How do you grip a surface that is greasy in one spot and charged in the next? The patch considered here has leucines, isoleucines and a proline sitting among glutamates and lysines. A binder needs nonpolar side chains to cover the first group and polar or charged partners for the second, all within a few short loops.

The target is the small ribosomal subunit protein eS4 from a Candidatus Woesearchaeota archaeon, and the binder is a nanobody. The structures are computed, and every effect on binding described here comes from a structure prediction model, not a laboratory experiment. Numbering simply counts along each chain as shown.

Target sequence: MSKKHLKNINAPRTWPIERKKKVWITRPNSGNHSLKDSMPLSVIFIDILGYAKTSREIKKILALGEIKVNGKVRKDRKFPVGIFDVIELPEENYRLLYNNRGKFYLDKIDKKDTLVLYQVYNKTILGKNKVQLNFSTGENLITDNKEIKTGDSVIIKDKKIKEVLKFEKGAPIYLTGGKHVGMVGKVDIFDSNKVIFADGKEKYQTMKKFGFVIGKDKPMINIKTR

Starting nanobody: QVQLVESGGGLVQPGGSLRLSCAASGFTIEGYYMYWVRQAPGKGPEWLSHMIPVSTVTKYTDSVKGRFTISRDNAKNTLYLQMNSLKPDDTAVYYCVAKPFSGGRDYYWGQGTQVTVSS

Here is the predicted structure of the unmutated complex.
């Protein structure tokens, strides 16, 4: 039972849900997001947005084929939505973010702000000047651009890299973990493991892996401070 | 052809009740946002209540919350508005409005039904 079901009191602390409301809650499918780094679509629609009351209603809503995650139609109520993912409904769009207490929240965004950014988690050399990039979304892409490194962000259109956002000094980053989760700042100094970033005159240190690059010199997406 | 036909309006005393119906044809209401909208003389339209496609979730504006109840009968393809504790300020033409879930900008309007609340 534990592999297929999740007690509500054992749900990740990042989920902004009522723990005593019910005994069981939807377990996200395994895959590219760990349990603590994602929420299933059913939790989002029932417990956060209030668009449905039951799993049957969510199944039917998703079957209509109008709900997209990162630009792709998703019909599985257990589909894991991770940090920075974009959820598109026909009339409303959301981005999954952290608040300053490290809990998920759905930031309502305009349709023009639905740009999807992919952070490179790792790359695998395939030989003959080809590499496979594995992204924060669990997707991958084969490219001949060997200069793209782990920690960079990319914009993808039509299965091709449209733009590379380098993790480098001056780059705006969004913090996805650690003490400073939910902050936006600019990269100052970094190595393979740690980064110092600036928010105005104040500087902070965190792990490099928590720095999600969101632009070149200015953010390409609008993130309001919480 | 999409059609929405409201009925059930009329004259009622303050504190009374009415039930409005909206019979839909040419589409299945379960797959649409379904709204009740009213327009009083000399005022703009007021969006009172709606149902989200498929879902049993209902939404209300503050002026009618607790007094009005929206519902639908998918078998009859009909939307309802139960109006209780009616006030003279509720006097208006009441419209049934539909919008597809698919994200089009088209709202389909009925012709409306008159509700008059007078002492």
């Amino acid at each position: 039972m534990s592999k297929k079901h999740l007690k509500n009191i054992n749900a990740p602390r990042t989920w902004p849900i009522e723990r005593k409301k019910k005994v069981w809650i939807t377990r996200p499918n395994s895959g590219n997001h760990s349990l603590k780094d994602s929420m299933p679509l059913s939790v989002i629609f029932i417990d956060i947005l209030g668009y449905a009351k039951t799993s049957r209603e969510i199944k039917k809503i998703l079957a209509l084929g109008e709900i997209k995650v990162n630009g792709k139609v998703r019909k599985d109520r257990k589909f894991p939505v991770g940090i920075f993912d974009v959820i598109e409904l026909p009339e409303e769009n959301y981005r999954l973010l952290y608040n300053n207490r490290g809990k998920f929240y759905l930031d309502k965004i305009d349709k023009k702000d639905t740009l999807v950014l992919y952070q490179v988690y790792n790359k695998t050399i395939l030989g003959k000047n080809k590499v496979q990039l594995n992204f924060s979304t669990g997707e991958n892409l084969i490219t001949d651009n060997k200069e793209i490194k782990t920690g960079d962000s990319v914009i993808i259109k039509d299965k091709k890299i449209k733009e590379v956002l380098k993790f480098e000094k001056g780059a705006p980053i969004y913090l996805t973990g650690g003490k400073h989760v939910g902050m936006v700042g600019k990269v100052d100094i970094f190595d393979s493991n740690k980064v110092i970033f600036a928010d105005g005159k104040e500087k902070y240190q965190t792990m490099k892996k928590f720095g999600f690059v969101i632009g070149k010199d200015k953010p390409m997406i609008n993130i309001k401070t919480r | 052809q999409v059609q929405l036909v409201e009925s059930g309006g009329g004259l009622v005393q303050p504190g009374g009740s009415l039930r409005l119906s909206c019979a839909a044809s040419g589409f299945t209401i379960e797959g649409y946002y379904m709204y009740w909208v009213r327009q009083a003389p000399g005022k703009g339209p007021e969006w009172l209540s709606h149902m989200i496609p498929v879902s049993t979730v209902t939404k209300y504006t503050d002026s009618v919350k607790g007094r009005f109840t929206i519902s639908r009968d998918n078998a009859k393809n009909t939307l309802y508005l139960q109006m209780n504790s009616l006030k003279p300020d509720d006097t208006a033409v009441y419209y049934c409005v539909a919008k597809p879930f698919s994200g089009g900008r088209d709202y389909y309007w009925g012709q409306g039904t008159q509700v008059t609340v007078s002492s």

In the starting model, the binder's CDR2 lies against the target's Y51–K53 loop and the helix carrying E57, K60 and I61. CDR1 and CDR3 reach toward target residues L64, E66, P90 and E91. This is the first baseline.

What happens if CDR1 and CDR2 both offer more side chain to the helix? The design combines G31E and V54I. G31 has no steady contact, while V54 packs on K60 and I61. The design is predicted to be tolerated, with affinity about level, so the baseline stays. E31 now rests on L64, and I54 reaches E57 and L64 as well, but binder residue E30 loses its salt bridge with K60. That loss may offset the added contact.

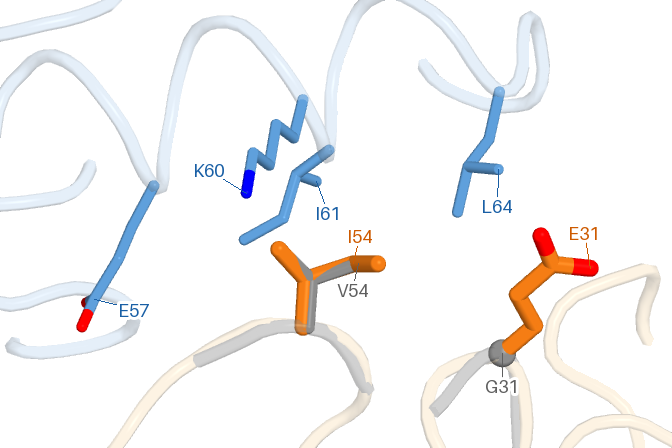
V54I and G31E near target residues E57, K60, I61 and L64, with the old side chains gray, the new ones orange and the target blue. These views use one predicted model apiece and draw its polar contacts as dashes; the text counts only contacts that most of the models share.

Can V57 take one more carbon? V57I comes with P100S. V57, in CDR2, packs on Y51, A52 and K53, and P100, in CDR3, touches nothing steadily. Predicted affinity is lower, and the baseline stays. The new contacts are too uncertain to read, so they don't explain the drop.

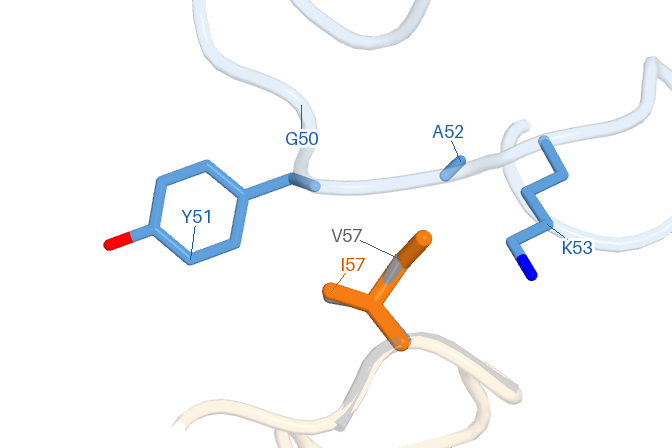
V57I beside target residues G50, Y51, A52 and K53.

Does CDR3 need its lysine? K99P is paired with P100S. K99 packs on E91 and forms a salt bridge with it. This design is expected to be a weaker binder, and the baseline is kept. The model isn't sure of the new arrangement, but proline has no charge to offer E91, which probably contributes.

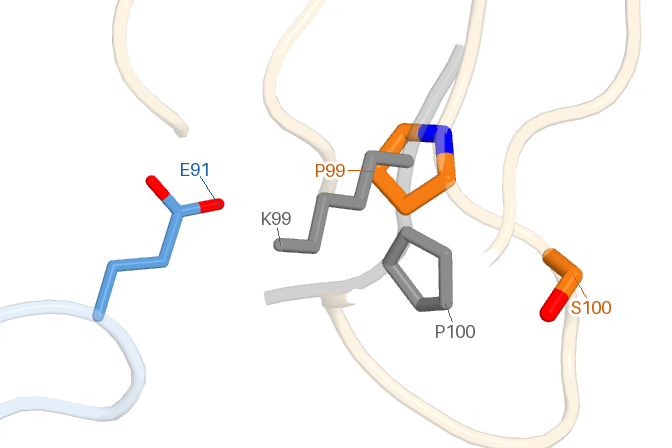
K99P and P100S near target residue E91, with the variant laid onto the earlier design's pose.

How particular are S55 and F101? The next design carries S55N and F101L. S55 hydrogen-bonds to E57 and to the backbone of Y51, while F101 packs on L64, E66, I67 and P90. The predicted effect is negative, and neither change is kept. The new contacts are unclear, though leucine lacks the flat aromatic ring of phenylalanine, a plausible part of the loss.

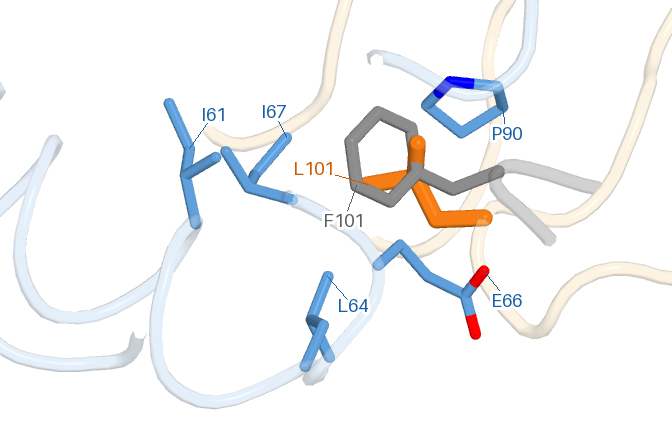
F101L near target residues I61, L64, E66, I67 and P90.

Would a proline at position 52 change the picture for V57I and P100S? I52P joins them here, replacing an isoleucine that packs on Y51. The trio is predicted to be damaging, and the baseline stands. With three changes at once and no dependable view of the new contacts, the cause stays open.

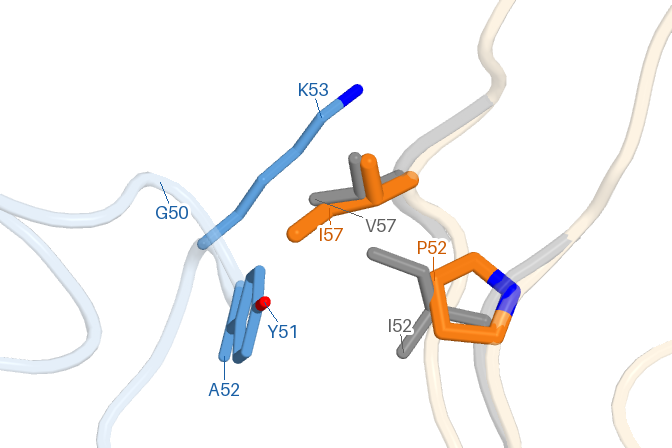
V57I and I52P near target residues G50, Y51, A52 and K53, with the variant laid onto the earlier design's pose.

What does a larger aromatic do in CDR1? Y33W arrives with T56S and P100S. Y33 packs on E91; T56 packs on E57 and hydrogen-bonds to it through both backbone and side chain. This design is expected to be a stronger binder, and all three changes go into the new baseline. The pose shifts: W33 packs on E66, L89 and P90 and hydrogen-bonds to E66, as does S100. Binder residues Y35 and W47 now pack on E91. S56 has little contact, and E30 loses K60 again. Tryptophan's broad ring probably suits L89 and P90, though the three changes can't be separated.

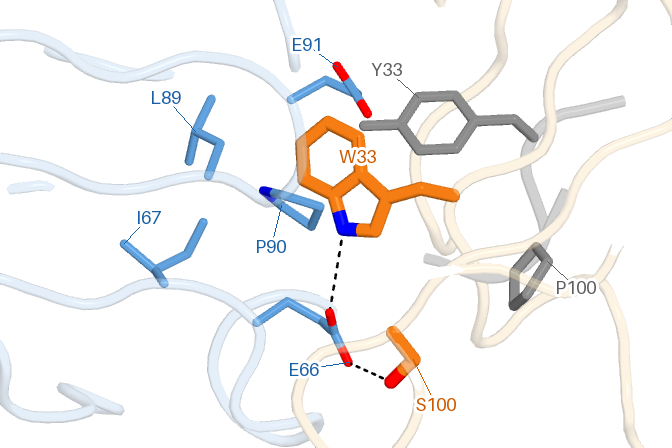
Y33W and P100S near target residues E66, I67, L89, P90 and E91.

Is any aromatic enough at position 33? W33F is tried with S100G, removing two side chains that both hydrogen-bond to E66. Predicted affinity is lower, so W33 and S100 remain. The new contacts can't be trusted in detail, but neither phenylalanine nor glycine has a side chain able to hydrogen-bond to E66, a likely cost.

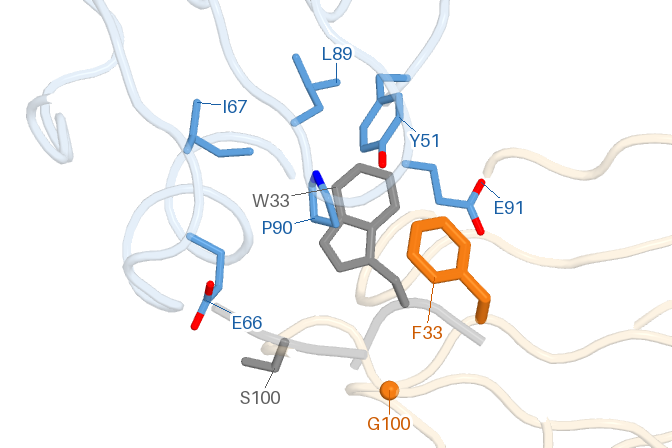
W33F and S100G near target residues Y51, E66, I67, L89, P90 and E91.

Can S55 grow while F101 becomes flexible? The design pairs S55Y with F101M. S55 hydrogen-bonds to the backbone of Y51. F101 packs on E66, K68, L89 and P90, and its backbone hydrogen-bonds to E66. The design is predicted to be strongly damaging, and the baseline is unchanged. The new contacts are unresolved; tyrosine is far bulkier than serine, so crowding is one possible reason.

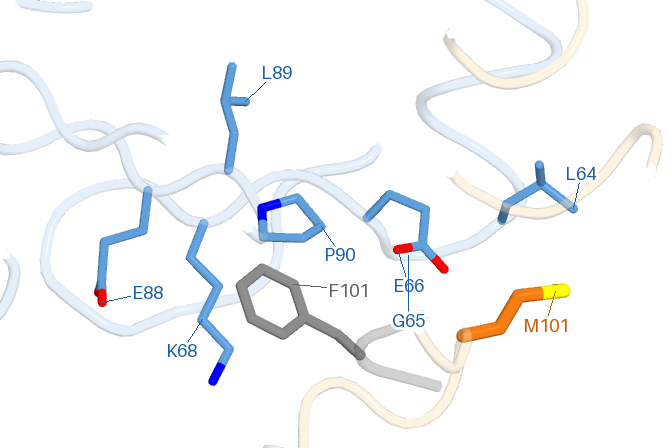
F101M near target residues L64, G65, E66, K68, E88, L89 and P90, with the variant laid onto the earlier design's pose.

What if K99P returns in the shifted pose, this time with G31E? G31 barely meets L64 and E66. K99 no longer has its salt bridge with E91; it packs on P90, hydrogen-bonds to that residue's backbone, and sits close to the like-charged K111. The predicted effect is positive, and both changes are carried forward. P99 still packs on P90, E31 rests on L64, and W33 gains Y51 while losing E66. Removing a positive charge near K111 may help.

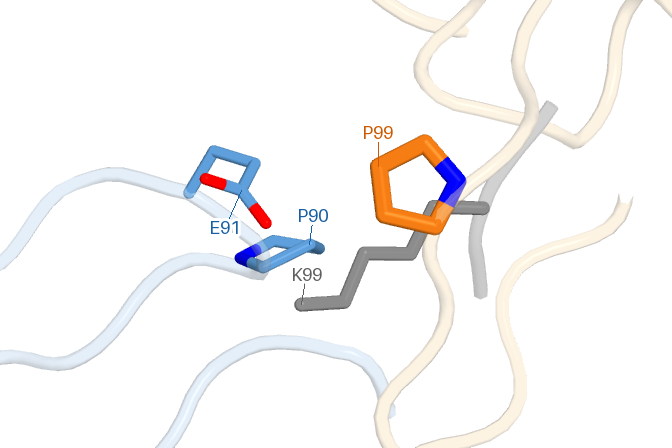
K99P near target residues P90 and E91.

Would greasier side chains cover L64 better? E31F and P53L both replace residues that pack on it. Predicted affinity is much lower, and E31 and P53 stay. The model gives no reliable contacts for the new pair, so they leave the size of the drop unexplained. Added greasiness alone is evidently not enough here.

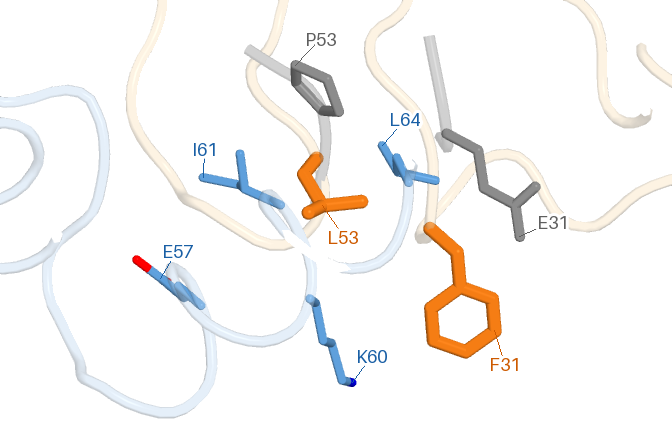
P53L and E31F near target residues E57, K60, I61 and L64.

Can a large ring at position 53 make up for a bare position 54? P53Y is combined with V54G. P53 packs on L64, and V54 on E57, K60 and I61. The design is expected to be a far weaker binder, and the baseline holds. The new contacts are uncertain, but glycine has no side chain to cover I61, which probably hurts.

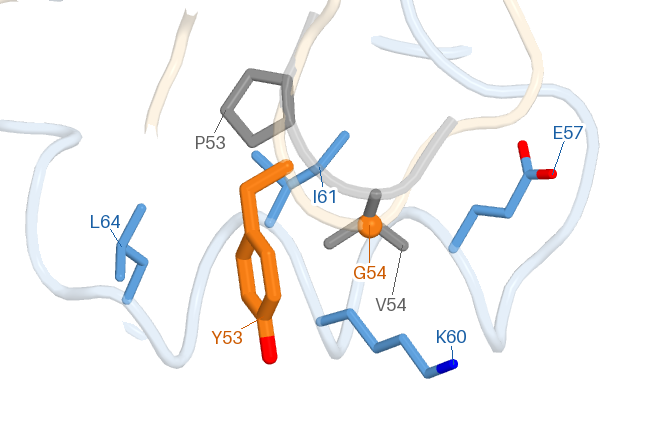
V54G and P53Y near target residues E57, K60, I61 and L64.

Does I52P fare differently in this baseline? It comes with S100R. I52 packs on Y51, and S100 hydrogen-bonds to E66. Predicted affinity is higher, and both changes are adopted. P52 still packs on Y51, while R100 only grazes E66. Nearby, H50 now packs on Y51 and hydrogen-bonds to it, and S55 trades the Y51 backbone for E57. Those polar contacts may account for the gain, but neither change is isolated.

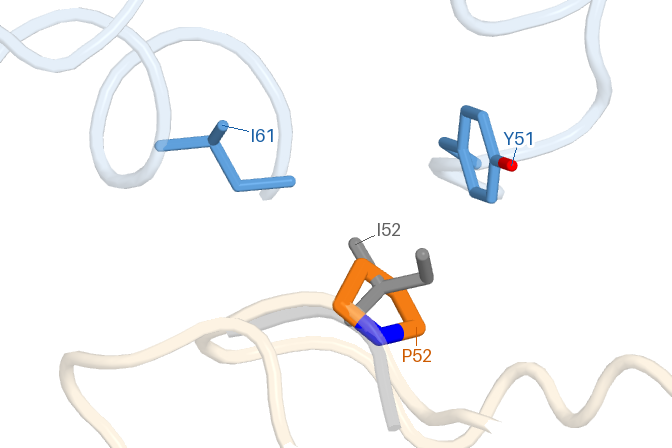
I52P near target residues Y51 and I61.

Is W33 still needed now that its neighbors have changed? W33F is tested with G104T. W33 packs on Y51, L89 and P90; G104 has no steady contact. The predicted effect is strongly negative, and the baseline stays. F33 keeps all three neighbors and adds I67, while T104 touches nothing, so the contact list doesn't explain the fall. Phenylalanine's smaller ring may cover less surface.

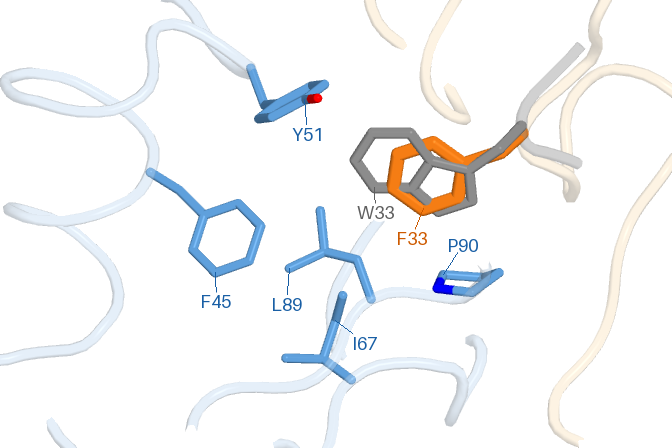
W33F near target residues F45, Y51, I67, L89 and P90.

How much does the hydroxyl of S55 matter? S55A removes it, alongside G104L. S55 hydrogen-bonds to E57, and G104 again touches nothing steadily. The design is predicted to be damaging, and S55 and G104 are retained. A55 packs on E57 but can't hydrogen-bond to it through its side chain, a likely cost. S56 also loses its hydrogen bond to K53.

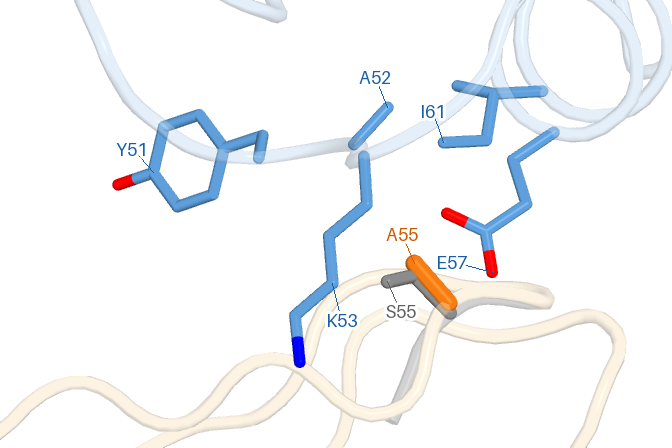
S55A near target residues Y51, A52, K53, E57 and I61.

Will a small polar residue do at position 53? P53T is paired with G104S, replacing the proline that packs on L64 and a glycine without contacts. This is expected to be a much weaker binder, and neither change is kept. The new contacts are poorly defined; threonine's polar hydroxyl may suit greasy L64 less well than proline does.

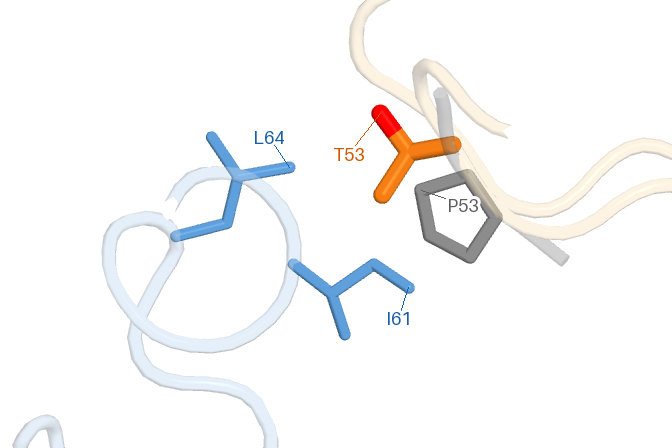
P53T near target residues I61 and L64.

And V57I, now that the surroundings differ? It comes with R100Y. V57 packs on Y51 and K53, and R100 barely reaches E66. Predicted affinity is higher, and both changes join the baseline. I57 packs on G50, Y51, A52 and K53, consistent with its larger nonpolar side chain. Y100 makes only light contact with E66 and P90. Elsewhere, R105 gains a salt bridge with E88 and a hydrogen bond to N93.

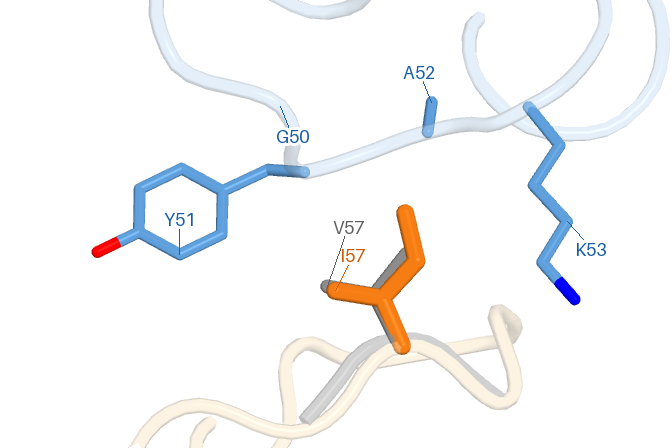
V57I near target residues G50, Y51, A52 and K53.

That last design is the best overall, and it is predicted to bind far more strongly than the starting nanobody.

Final nanobody: QVQLVESGGGLVQPGGSLRLSCAASGFTIEEYWMYWVRQAPGKGPEWLSHMPPVSSITKYTDSVKGRFTISRDNAKNTLYLQMNSLKPDDTAVYYCVAPYFSGGRDYYWGQGTQVTVSS

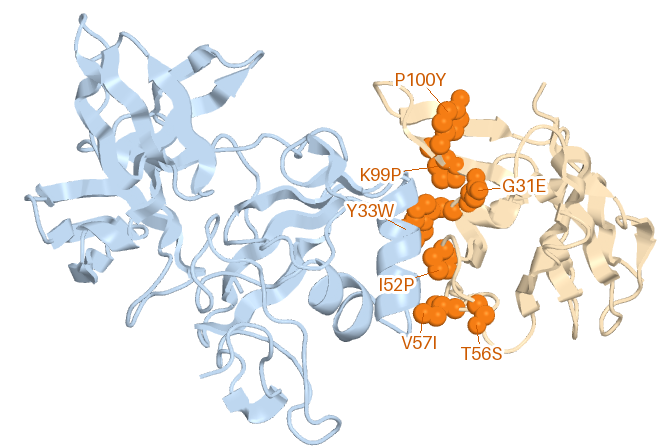
The whole final complex, with the target pale blue, the binder pale orange and the side chains that differ from the start shown as orange spheres.

So what does this target want from a binder? The predictions favor a broad aromatic at position 33, where tryptophan covers F45, Y51, L89 and P90; both designs that swap it for phenylalanine lose. They also favor phenylalanine at 101, against L89, P90 and the neighboring E66 and K68. Leucine and methionine both fail there, though each time S55 changes too.

In CDR2, the predictions favor a small hydroxyl at 55, facing E57, and proline at 53, against L64. Every replacement tried at either position comes with a loss, always alongside another change. Valine suits 54, over K60 and I61; isoleucine there is tolerated in company, while glycine appears in a much weaker design.

Charge pays where it finds its opposite, as R105 does with E88. Y107 and Y35 meet E91, but none of these three positions is varied, so their importance is inferred from contacts alone.

Other preferences depend on context. Proline at 52 and 99 and isoleucine at 57 each appear in losing designs first and winning ones after the pose shifts. Position 100 makes little lasting contact. The predictions advise against trimming W33, replacing P53, or giving up the S55 hydroxyl. They also favor leaving G104 alone: it touches nothing, yet all three designs that alter it lose, each with a second change that could be to blame.